# Interface substitutions in a minibinder against a thioredoxin domain-containing protein

The starting design is an 89-residue helical minibinder that meets its target, a thioredoxin domain-containing protein from Bacteroidota, through its third and fourth helices and the loop between them.

Target sequence: MKKTILTCLLLFTGYLTVKAYLVSQRANASRIEVNAMAEGYSVGSVVEDFTLKNVDNKDVKLSDYSTAKGFIVVFTCNTCPVAKAYQDRVVALNAEYASKGYPVIAINTNDPVASPGDTFEKMQERAKEKSFSFPYLQDVNQVVTKQFGAAHTPTVFILKKTDQGNVVKYMGAIDNDQDESNPTRSTFVKNAVDDLIQGKSPAITTTKAIGCSVKWKKA

Starting design: SEEEKKAKRKKALRKAAEKMLKVYEKKGGENDKKKAAVIRKLLENLGKDSEKAIKDIKELIKLYNENWDDQDNSDDAAQFRAALREVLQ

Co-folded model of the target and the binder:
């Protein structure tokens, strides 16, 4: 009788332990799946490499930039008046920072059917008109835009290349002076890249990206 | 002509300002009330006193820049900011 009761208790305890482990495994798998379905990167996220078509018809990958120290990834478009107000400053960011190891990678977020001013051909025209010296990539299925969690244009992600991959160090607005009328403006992107080049963490890591909503493909 | 372009910019700004005034009056936060007050001045001065209208635009832009993360992030707000910039140029 004592051996039978002890054997049942050991089997029941073993059952509860296995069940608790399986519940924990299911909860962990659900958390991983939810995270994989969650929209957008956060500061500290390791960014997946991507391949998108540039306005010159060539594919561009982050991994092609073997000498880059990081990236200034700009989610933008042709048609948003906020994005247009910043276009010259995006050109200037590349001019200053590409040779310092932080090239601009610009990505058009918009579905060209929902936003006819954002077709590939219109992107080519804008890049020529504005003399873009950086890639201007079409996100045809908006997968990269969703992965990053860009919801407005322009939105900037500053990535630092590390042994663990490209890590998000800043996300948000270019500056707090869309209209170029404030001499005491906070130059968020410039300040963050300057900190990273000096081997520092950015003092400000997130700001609100103010602009037009991304024009999503209709289901 | 340049005169027609300026009149078009002012008309676009008036329309966008009236829309955003309603938004800020409905929201009613402290910064929303400040923006609404400046927009009311702008609507009074726009087309009547160019120097006062420019001052109102600059004051509104200052409120946006100083309270950057508190902005309404709608397409209507984006159009309003663009219309302010167009008249300021």
């Amino acid at each position: 009788m004592k051996k039978t009761i002890l054997t049942c208790l050991l089997l029941f305890t073993g059952y509860l332990t296995v069940k608790a482990y399986l519940v924990s495994q299911r909860a962990n798998a659900s958390r991983i799946e939810v995270n994989a379905m969650a929209e957008g990167y956060s500061v500290g996220s390791v960014v997946e490499d991507f391949t998108l078509k540039n306005v010159d018809n060539k594919d561009v990958k982050l991994s092609d930039y073997s000498t880059a120290k990081g990236f200034i990834v700009v989610f933008t478009c042709n048609t948003c008046p906020v994005a247009k107000a910043y276009q010259d400053r995006v050109v200037a960011l590349n001019a200053e920072y590409a040779s310092k190891g932080y090239p601009v990678i610009a990505i058009n977020t918009n579905d060209p059917v929902a936003s006819p001013g954002d077709t590939f051909e219109k992107m080519q025209e804008r890049a020529k008109e504005k003399s873009f010296s950086f890639p201007y990539l079409q996100d045809v299925n908006q997968v990269v835009t969703k992965q990053f969690g860009a919801a407005h244009t322009p939105t900037v992600f500053i990535l630092k290349k590390t042994d663990q991959g490209n890590v998000v160090k800043y996300m948000g607005a270019i500056d707090n002076d869309q209209d170029e009328s404030n001499p005491t403006r906070s130059t968020f992107v410039k300040n963050a890249v300057d900190d990273l080049i000096q081997g520092k963490s950015p003092a400000i890591t997130t700001t609100k990206a103010i602009g037009c909503s991304v024009k999503w493909k209709k289901a | 002509s340049e005169e027609e372009k300026k009149a078009k910019r002012k008309k676009a700004l008036r329309k966008a300002a009236e829309k955003m005034l309603k938004v800020y009056e409905k929201k009613g936060g402290e910064n929303d009330k400040k923006k609404a007050a400046v927009i009311r001045k702008l609507l009074e001065n726009l087309g009547k006193d160019s120097e006062k209208a420019i001052k109102d635009i600059k004051e509104l832009i200052k409120l946006y820049n100083e309270n950057w993360d508190d902005q309404d992030n709608s397409d209507d707000a984006a159009q309003f900011r663009a219309a302010l910039r167009e008249v300021l140029q």

Residues numbered above 89 belong to the target, and lower numbers are the binder's unless stated otherwise. The binder's loop lies along Lys208–Gly211, while the flanking helices reach Asn176–Asp179, Cys212–Lys215 and target Pro81. All structures and binding changes described here are computed, and none is measured in the laboratory. Each variant is made from, and compared with, the best design so far.

## 1. p.Asn65Thr + p.Gln71Arg + p.Ala78Gly + p.Arg81Met

Asn65, in helix 3, hydrogen-bonds to Asn176 and Asp177, and Gln71, in the loop, touches Lys208 and Ile210. In helix 4, Ala78 rests on Cys212, and Arg81 meets Gln178 and pairs with Asp179. The variant ranks far worse. It has no reliable placement on the target, so the cause cannot be traced.

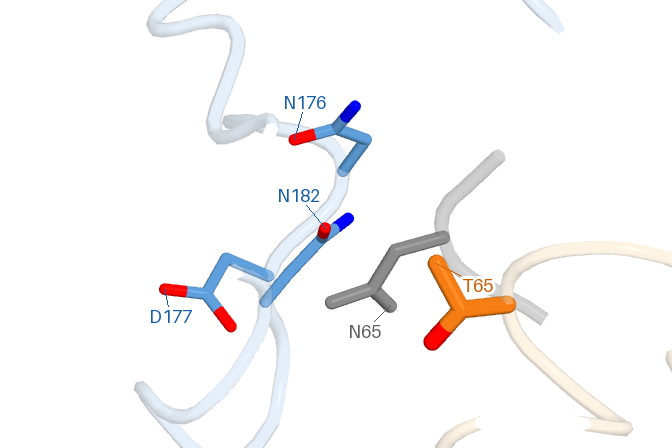
The p.Asn65Thr site with target Asn176, Asp177 and Asn182, showing the old side chain in gray, the new one in orange and target residues in blue. In every panel, a dashed line is a polar contact in that particular model; the description keeps to bonds found in a majority of the models.

## 2. p.Trp68Asn + p.Asp69Tyr + p.Gln71Met + p.Ala82Phe

In the loop, Trp68 covers Ala173, Asn176 and Ile210 and, like Asp69 and Gln71, hydrogen-bonds to Lys208. Ala82 sits against target Pro81. Computed binding goes down sharply. Phe82 still meets the proline, but the new loop residues only graze the target, suggesting that the loop has lost its grip.

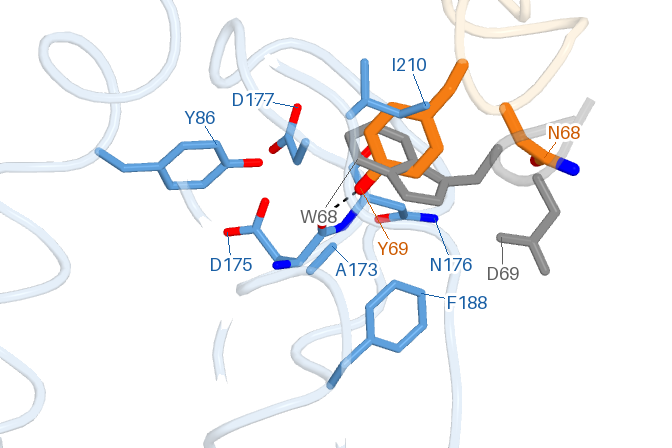
The p.Trp68Asn + p.Asp69Tyr sites with target Ala173, Asn176, Phe188 and Ile210.

## 3. p.Ala37Glu + p.Gln71Asp + p.Asn73Tyr + p.Arg81Tyr

Asn73, in the loop, hydrogen-bonds to His152 and the backbone of Ala209 and Gly211. Gln71 touches Lys208, Arg81 pairs with Asp179, and Ala37 has no steady contact. The result is a large predicted loss. The binding mode becomes uncertain, perhaps because tyrosine cannot reproduce the bonds of asparagine's compact amide.

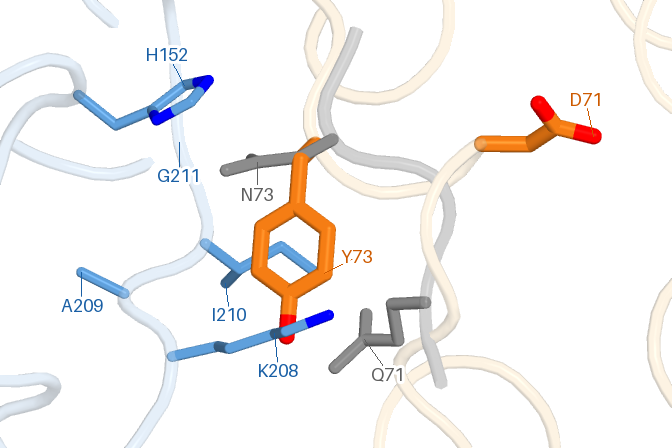
The p.Asn73Tyr + p.Gln71Asp sites with target His152 and Lys208–Gly211.

## 4. p.Asp69Glu + p.Gln71Val + p.Arg81Met + p.Arg85His

Asp69 and Gln71 bond to Lys208, Arg81 meets Gln178 and Asp179, and Arg85 lies near the like-charged target Arg89. This variant is far inferior by the score. Glu69 and Val71 keep bonds to Lys208 and His85 reaches Asp179, but Met81 only brushes Gln178 and Asn73 loses a bond to His152. Weaker contact at both places may contribute.

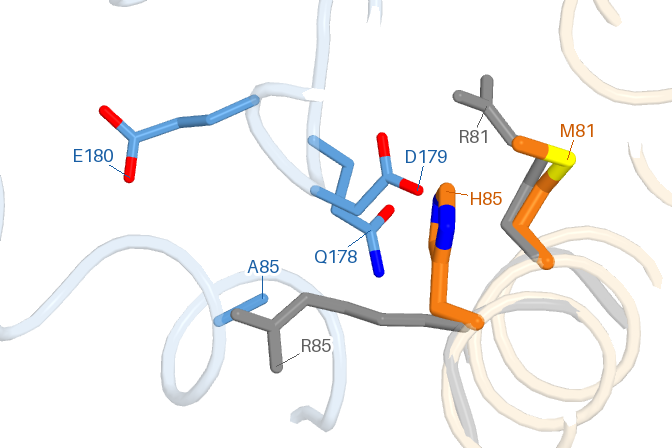
The p.Arg85His + p.Arg81Met sites with target Ala85 and Gln178–Glu180.

## 5. p.Ile61Lys + p.Asp69Glu + p.Arg81Phe

Ile61, in helix 3, leans on Asp179, the salt-bridge partner of Arg81, while Asp69 bonds to the Lys208 backbone. The variant ranks better and is carried forward. Lys61 now forms the salt bridge, Glu69 adds contact with Thr207, and Phe81 spreads over target Pro81, Val82, Ala85, Gln178 and Asp179. The design plausibly benefits from gaining an aromatic surface while keeping a positive charge beside the aspartate.

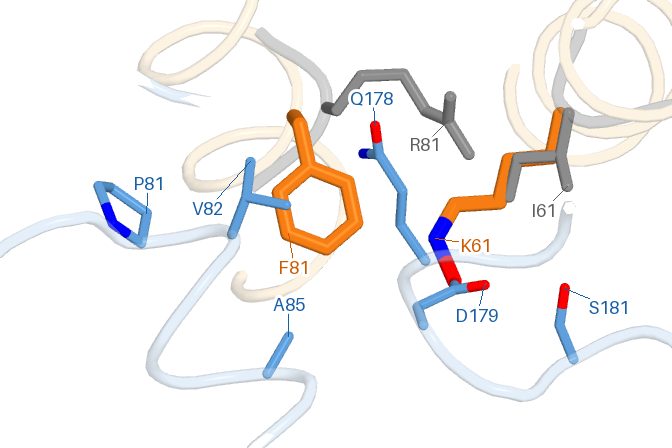
The p.Arg81Phe + p.Ile61Lys sites with target Pro81, Val82, Ala85, Gln178 and Asp179.

## 6. p.Asn65Tyr + p.Asn73Gln + p.Asp75Tyr + p.Phe81Trp

Asn65 bonds to Asp177, Asn73 to His152, and Asp75, in helix 4, to the Ser213 backbone and Lys215. Phe81 covers the patch around Gln178. Together the substitutions are predicted to be very harmful. Both tyrosines find new contacts, but the His152 and Ser213 bonds and the Lys215 salt bridge disappear, and Trp81 makes little contact. Bulk seems a poor replacement for these polar interactions.

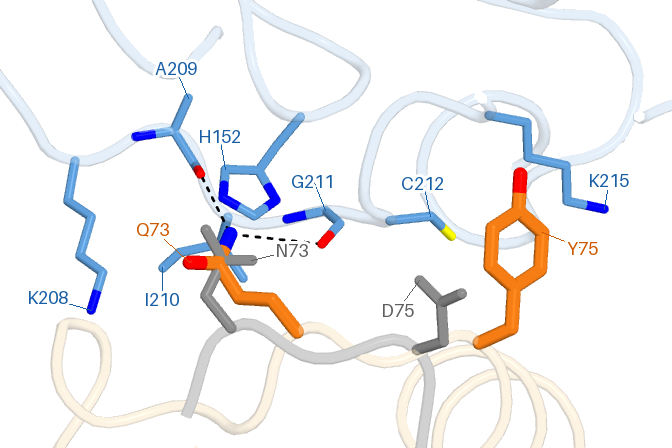
The p.Asn73Gln + p.Asp75Tyr sites with target His152, Lys208–Cys212 and Lys215.

## 7. p.Gln71Ala + p.Asn73Leu + p.Asp75Asn + p.Ala82Leu

Gln71 and Asn73 hold Lys208–Gly211, Asp75 pairs with Lys215, and Ala82 touches target Pro81. Computed binding drops steeply, and no dependable complex emerges. Removing both the amide at 73 and the charge at 75 is a possible cause.

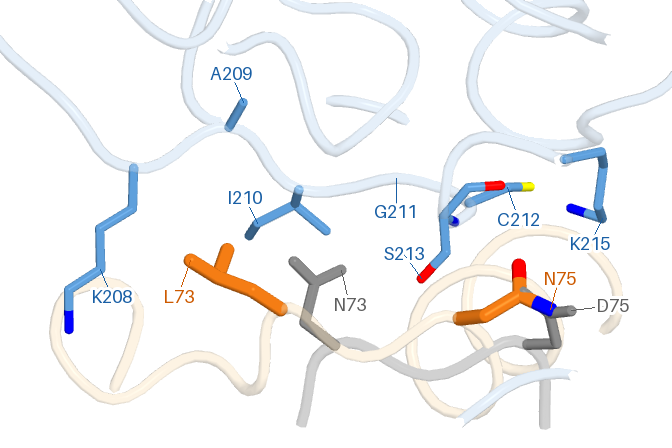
The p.Asn73Leu + p.Asp75Asn sites with target Lys208–Ser213 and Lys215.

## 8. p.Ala7Tyr + p.Asn65Asp + p.Gln71Asp + p.Asn73Ile

Ala7 has no steady contact, whereas Asn65 bonds to Asp177, Gln71 to Lys208 and Asn73 to His152. The variant ranks much worse. Its position is unresolved, but Asp65 would face a like charge, and isoleucine's side chain cannot hydrogen-bond.

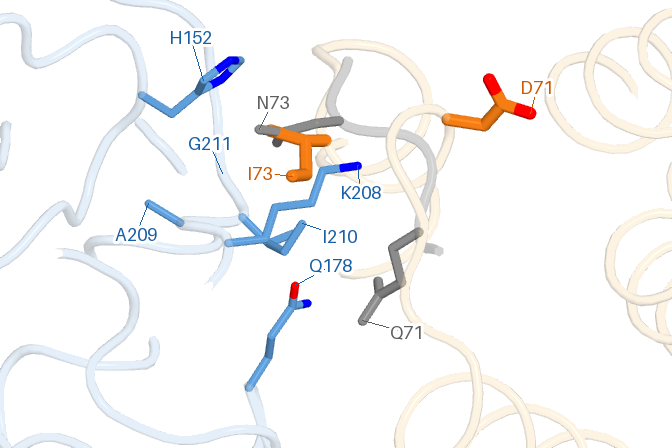
The p.Asn73Ile + p.Gln71Asp sites, overlaid on the earlier design's pose, with target His152 and Lys208–Gly211.

## 9. p.Lys61Phe + p.Trp68Gly + p.Gln71Trp + p.Gln79Trp

Lys61 pairs with Asp179, Trp68 spans Asn176 and Ile210, Gln71 bonds to Lys208, and Gln79, in helix 4, grazes target Pro81. The outcome is a predicted loss. Trp79 settles on the proline and Trp71 keeps the backbone bond, but Phe61 forms no salt bridge and Gly68 leaves little contact. Tyr64 now touches Ile210, which may partly compensate.

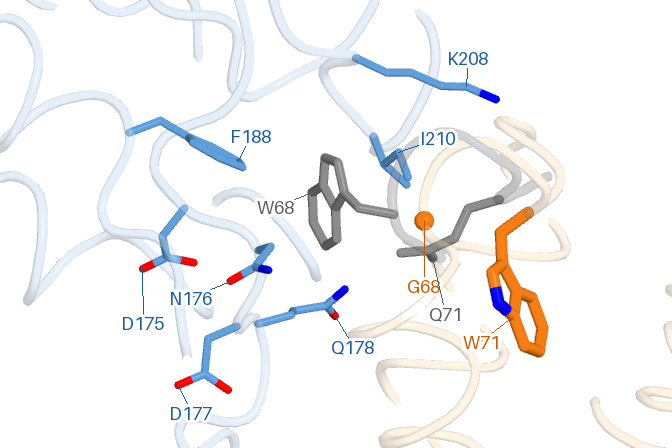
The p.Trp68Gly + p.Gln71Trp sites with target Asp175–Gln178, Lys208 and Ile210.

## 10. p.Lys61Asn + p.Asn65His + p.Trp68Asp + p.Asn73His

Lys61 and Asn65 engage Asp179 and Asp177, while Trp68 and Asn73 both lie against Ile210. By the score, the variant is greatly inferior. No trustworthy arrangement is found, possibly because several anchors change at once.

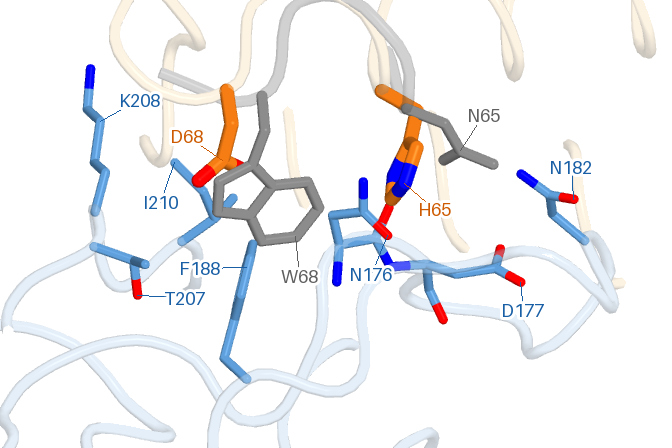
The p.Trp68Asp + p.Asn65His sites, overlaid on the earlier design's pose, with target Asn176, Asp177, Lys208 and Ile210.

## 11. p.Asn65Lys + p.Asp75Gln + p.Ala78Thr + p.Phe81Ala

Asn65 bonds to Asp177, Asp75 pairs with Lys215, Ala78 lightly touches Cys212, and Phe81 covers Gln178 and its surroundings. A large loss is predicted, with the binder's placement in doubt. Giving up a salt bridge and an aromatic ring together may be responsible.

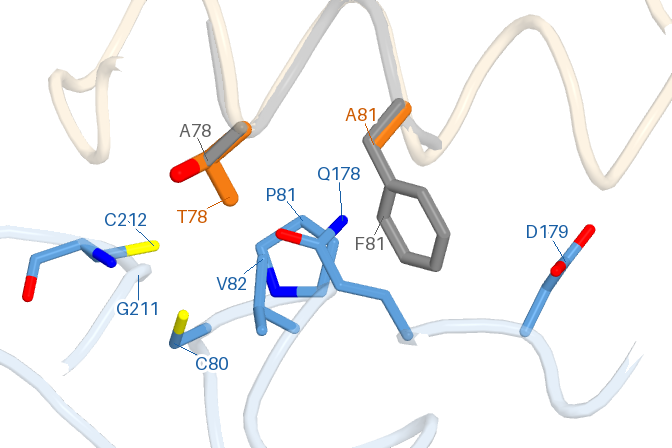
The p.Phe81Ala + p.Ala78Thr sites, overlaid on the earlier design's pose, with target Pro81, Val82, Gln178, Asp179 and Cys212.

## 12. p.Lys6Gln + p.Leu42Ile + p.Ile54Lys + p.Gln79Trp

Lys6, Leu42 and Ile54 have no steady target contacts, and Gln79 just reaches target Pro81. Computed binding goes up, making this the best design so far. Trp79 lies against the proline and Asp75 gains contact with Cys212, although Phe81 leaves target Pro81, Val82 and Ala85. Aromatic rings pack well on proline, so Trp79 is a likely contributor, but its effect is not isolated.

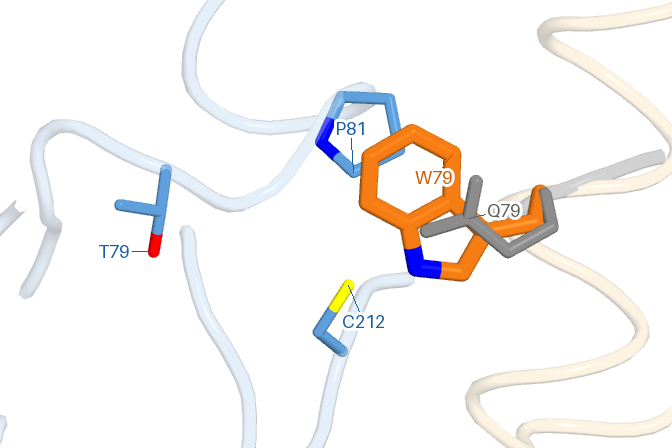
The p.Gln79Trp site with target Thr79, Pro81 and Cys212.

## 13. p.Lys27Arg + p.Lys35Trp + p.Glu44Ala + p.Phe81Tyr

Of these residues, only Phe81 steadily touches the target, at Gln178 and Asp179. The set is predicted to be helpful and is retained. Tyr81 keeps the same partners, Glu69 gains a backbone bond to Lys208, and Gln71 leaves Ile210. These small shifts do not clearly explain the gain.

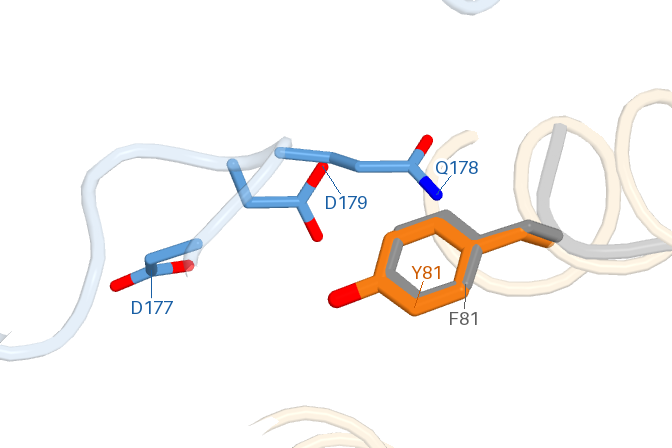
The p.Phe81Tyr site with target Asp177–Asp179.

## 14. p.Trp68Asn + p.Asn73Leu + p.Arg85Asn

Trp68 spans Asn176 and Ile210, Asn73 bonds to His152, Ala209 and Gly211, and Arg85 by now pairs with Asp179. The variant ranks far worse. Leu73 occupies the site without its hydrogen bonds, Asn68 touches only Lys208, and Asn85 turns to Gln178. Asp179 also loses its salt bridge with Lys61, so the decline probably has several sources.

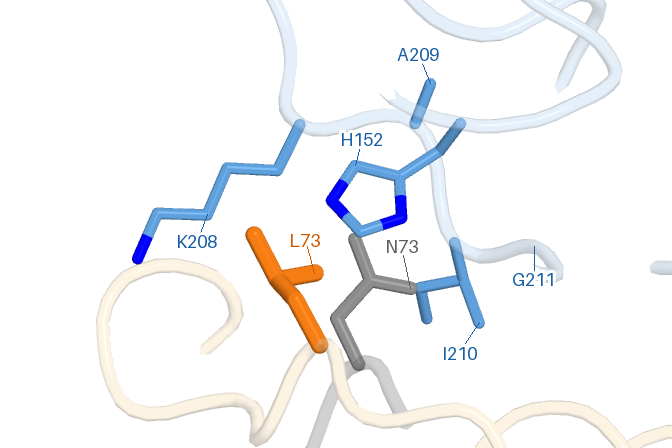
The p.Asn73Leu site with target His152 and Lys208–Gly211.

## 15. p.Trp35Met + p.Asn65Asp + p.Ala78Met

Trp35 has no steady contact, Asn65 bonds to Asn176 and Asp177, and Ala78 skims Cys212. Computed binding falls markedly. Asp65 sits near the like-charged Asp177, Met78 presses on target Val82 and Ile210–Cys212, and Tyr81 loses its partners. Repulsion and crowding may both be at work.

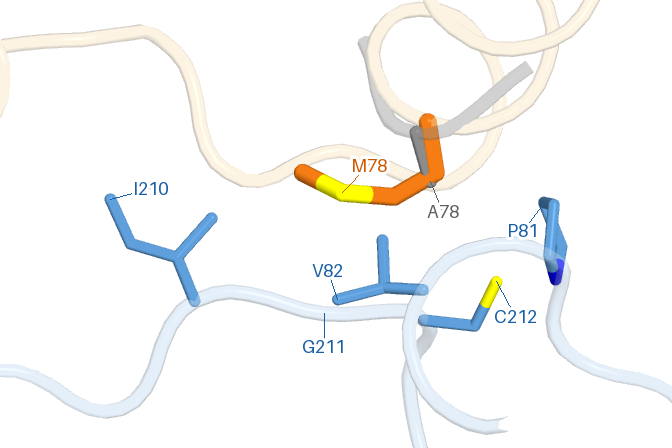
The p.Ala78Met site with target Pro81, Val82 and Ile210–Cys212.

## 16. p.Lys61Arg + p.Asp75Asn + p.Ala82Asn + p.Arg85Lys

Lys61 and Arg85 pair with Asp179, Asp75 pairs with Lys215, and Ala82 touches target Pro81. The combination is predicted to be strongly harmful and yields no credible complex. Since positions 61 and 85 stay positive, suspicion falls more on neutralizing 75 or enlarging 82.

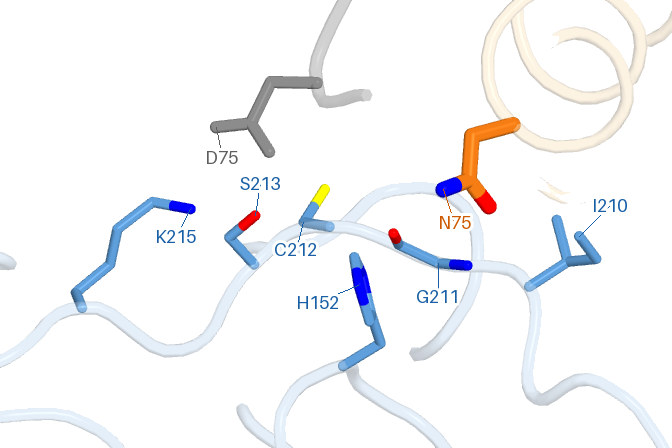
The p.Asp75Asn site, overlaid on the earlier design's pose, with target Cys212, Ser213 and Lys215.

## 17. p.Asn65Val + p.Asp75Arg + p.Ala82Lys + p.Arg85Gln

Asn65 bonds to Asp177, Ala82 rests on target Pro81, and Asp75 and Arg85 form salt bridges with Lys215 and Asp179. The variant is far inferior by the score. Its binding mode is unclear, though Arg75 would be expected to repel Lys215.

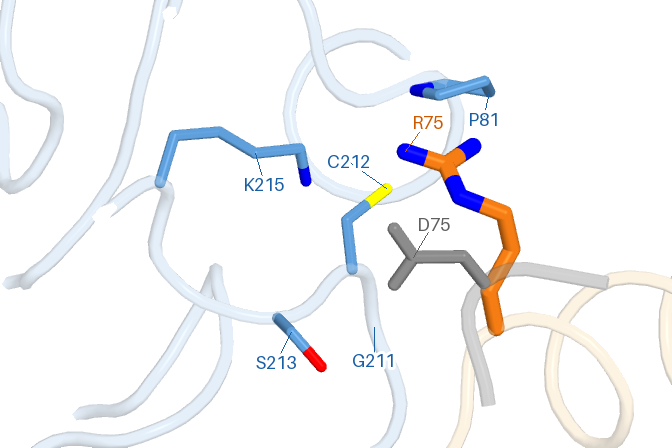
The p.Asp75Arg site with target Cys212, Ser213 and Lys215.

## The final design and what the target favors

The best design overall is variant 13, which also carries the substitutions of variants 5 and 12. It ranks far better than the starting design, and its interface is predicted with confidence.

Final design: SEEEKQAKRKKALRKAAEKMLKVYEKRGGENDKKWAAVIRKILANLGKDSEKAKKDIKELKKLYNENWEDQDNSDDAAWFYAALREVLQ

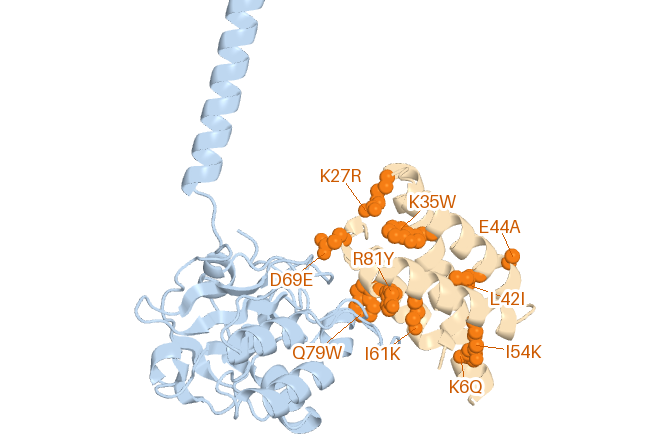
The whole final complex, with the target in pale blue, the binder in pale orange and side chains that differ from the start as orange spheres.

Because substitutions always come in groups, the preference at any one position is an inference. The predictions favor a core of Asn65, Trp68, Asn73 and Asp75, as every variant altering one of them ranks worse. Position 65 suits a neutral amide beside Asp177, and 68 a large aromatic spanning Ala173, Asn176 and Ile210. Position 73 suits a short amide that bonds to His152 and the target backbone, and 75 an acid facing Lys215. Glu69 and Gln71 complete the hold on Lys208.

Around this core, the predictions favor positive side chains at 61 and 85 near Asp179, tryptophan at 79 against target Pro81, and phenylalanine or tyrosine at 81 over Gln178 and Asp179. Positions 78 and 82 appear best left as alanine. The predictions disfavor like charges beside Asp177 or Lys215, shrinking Trp68, and trading the core's hydrogen bonds for bulk.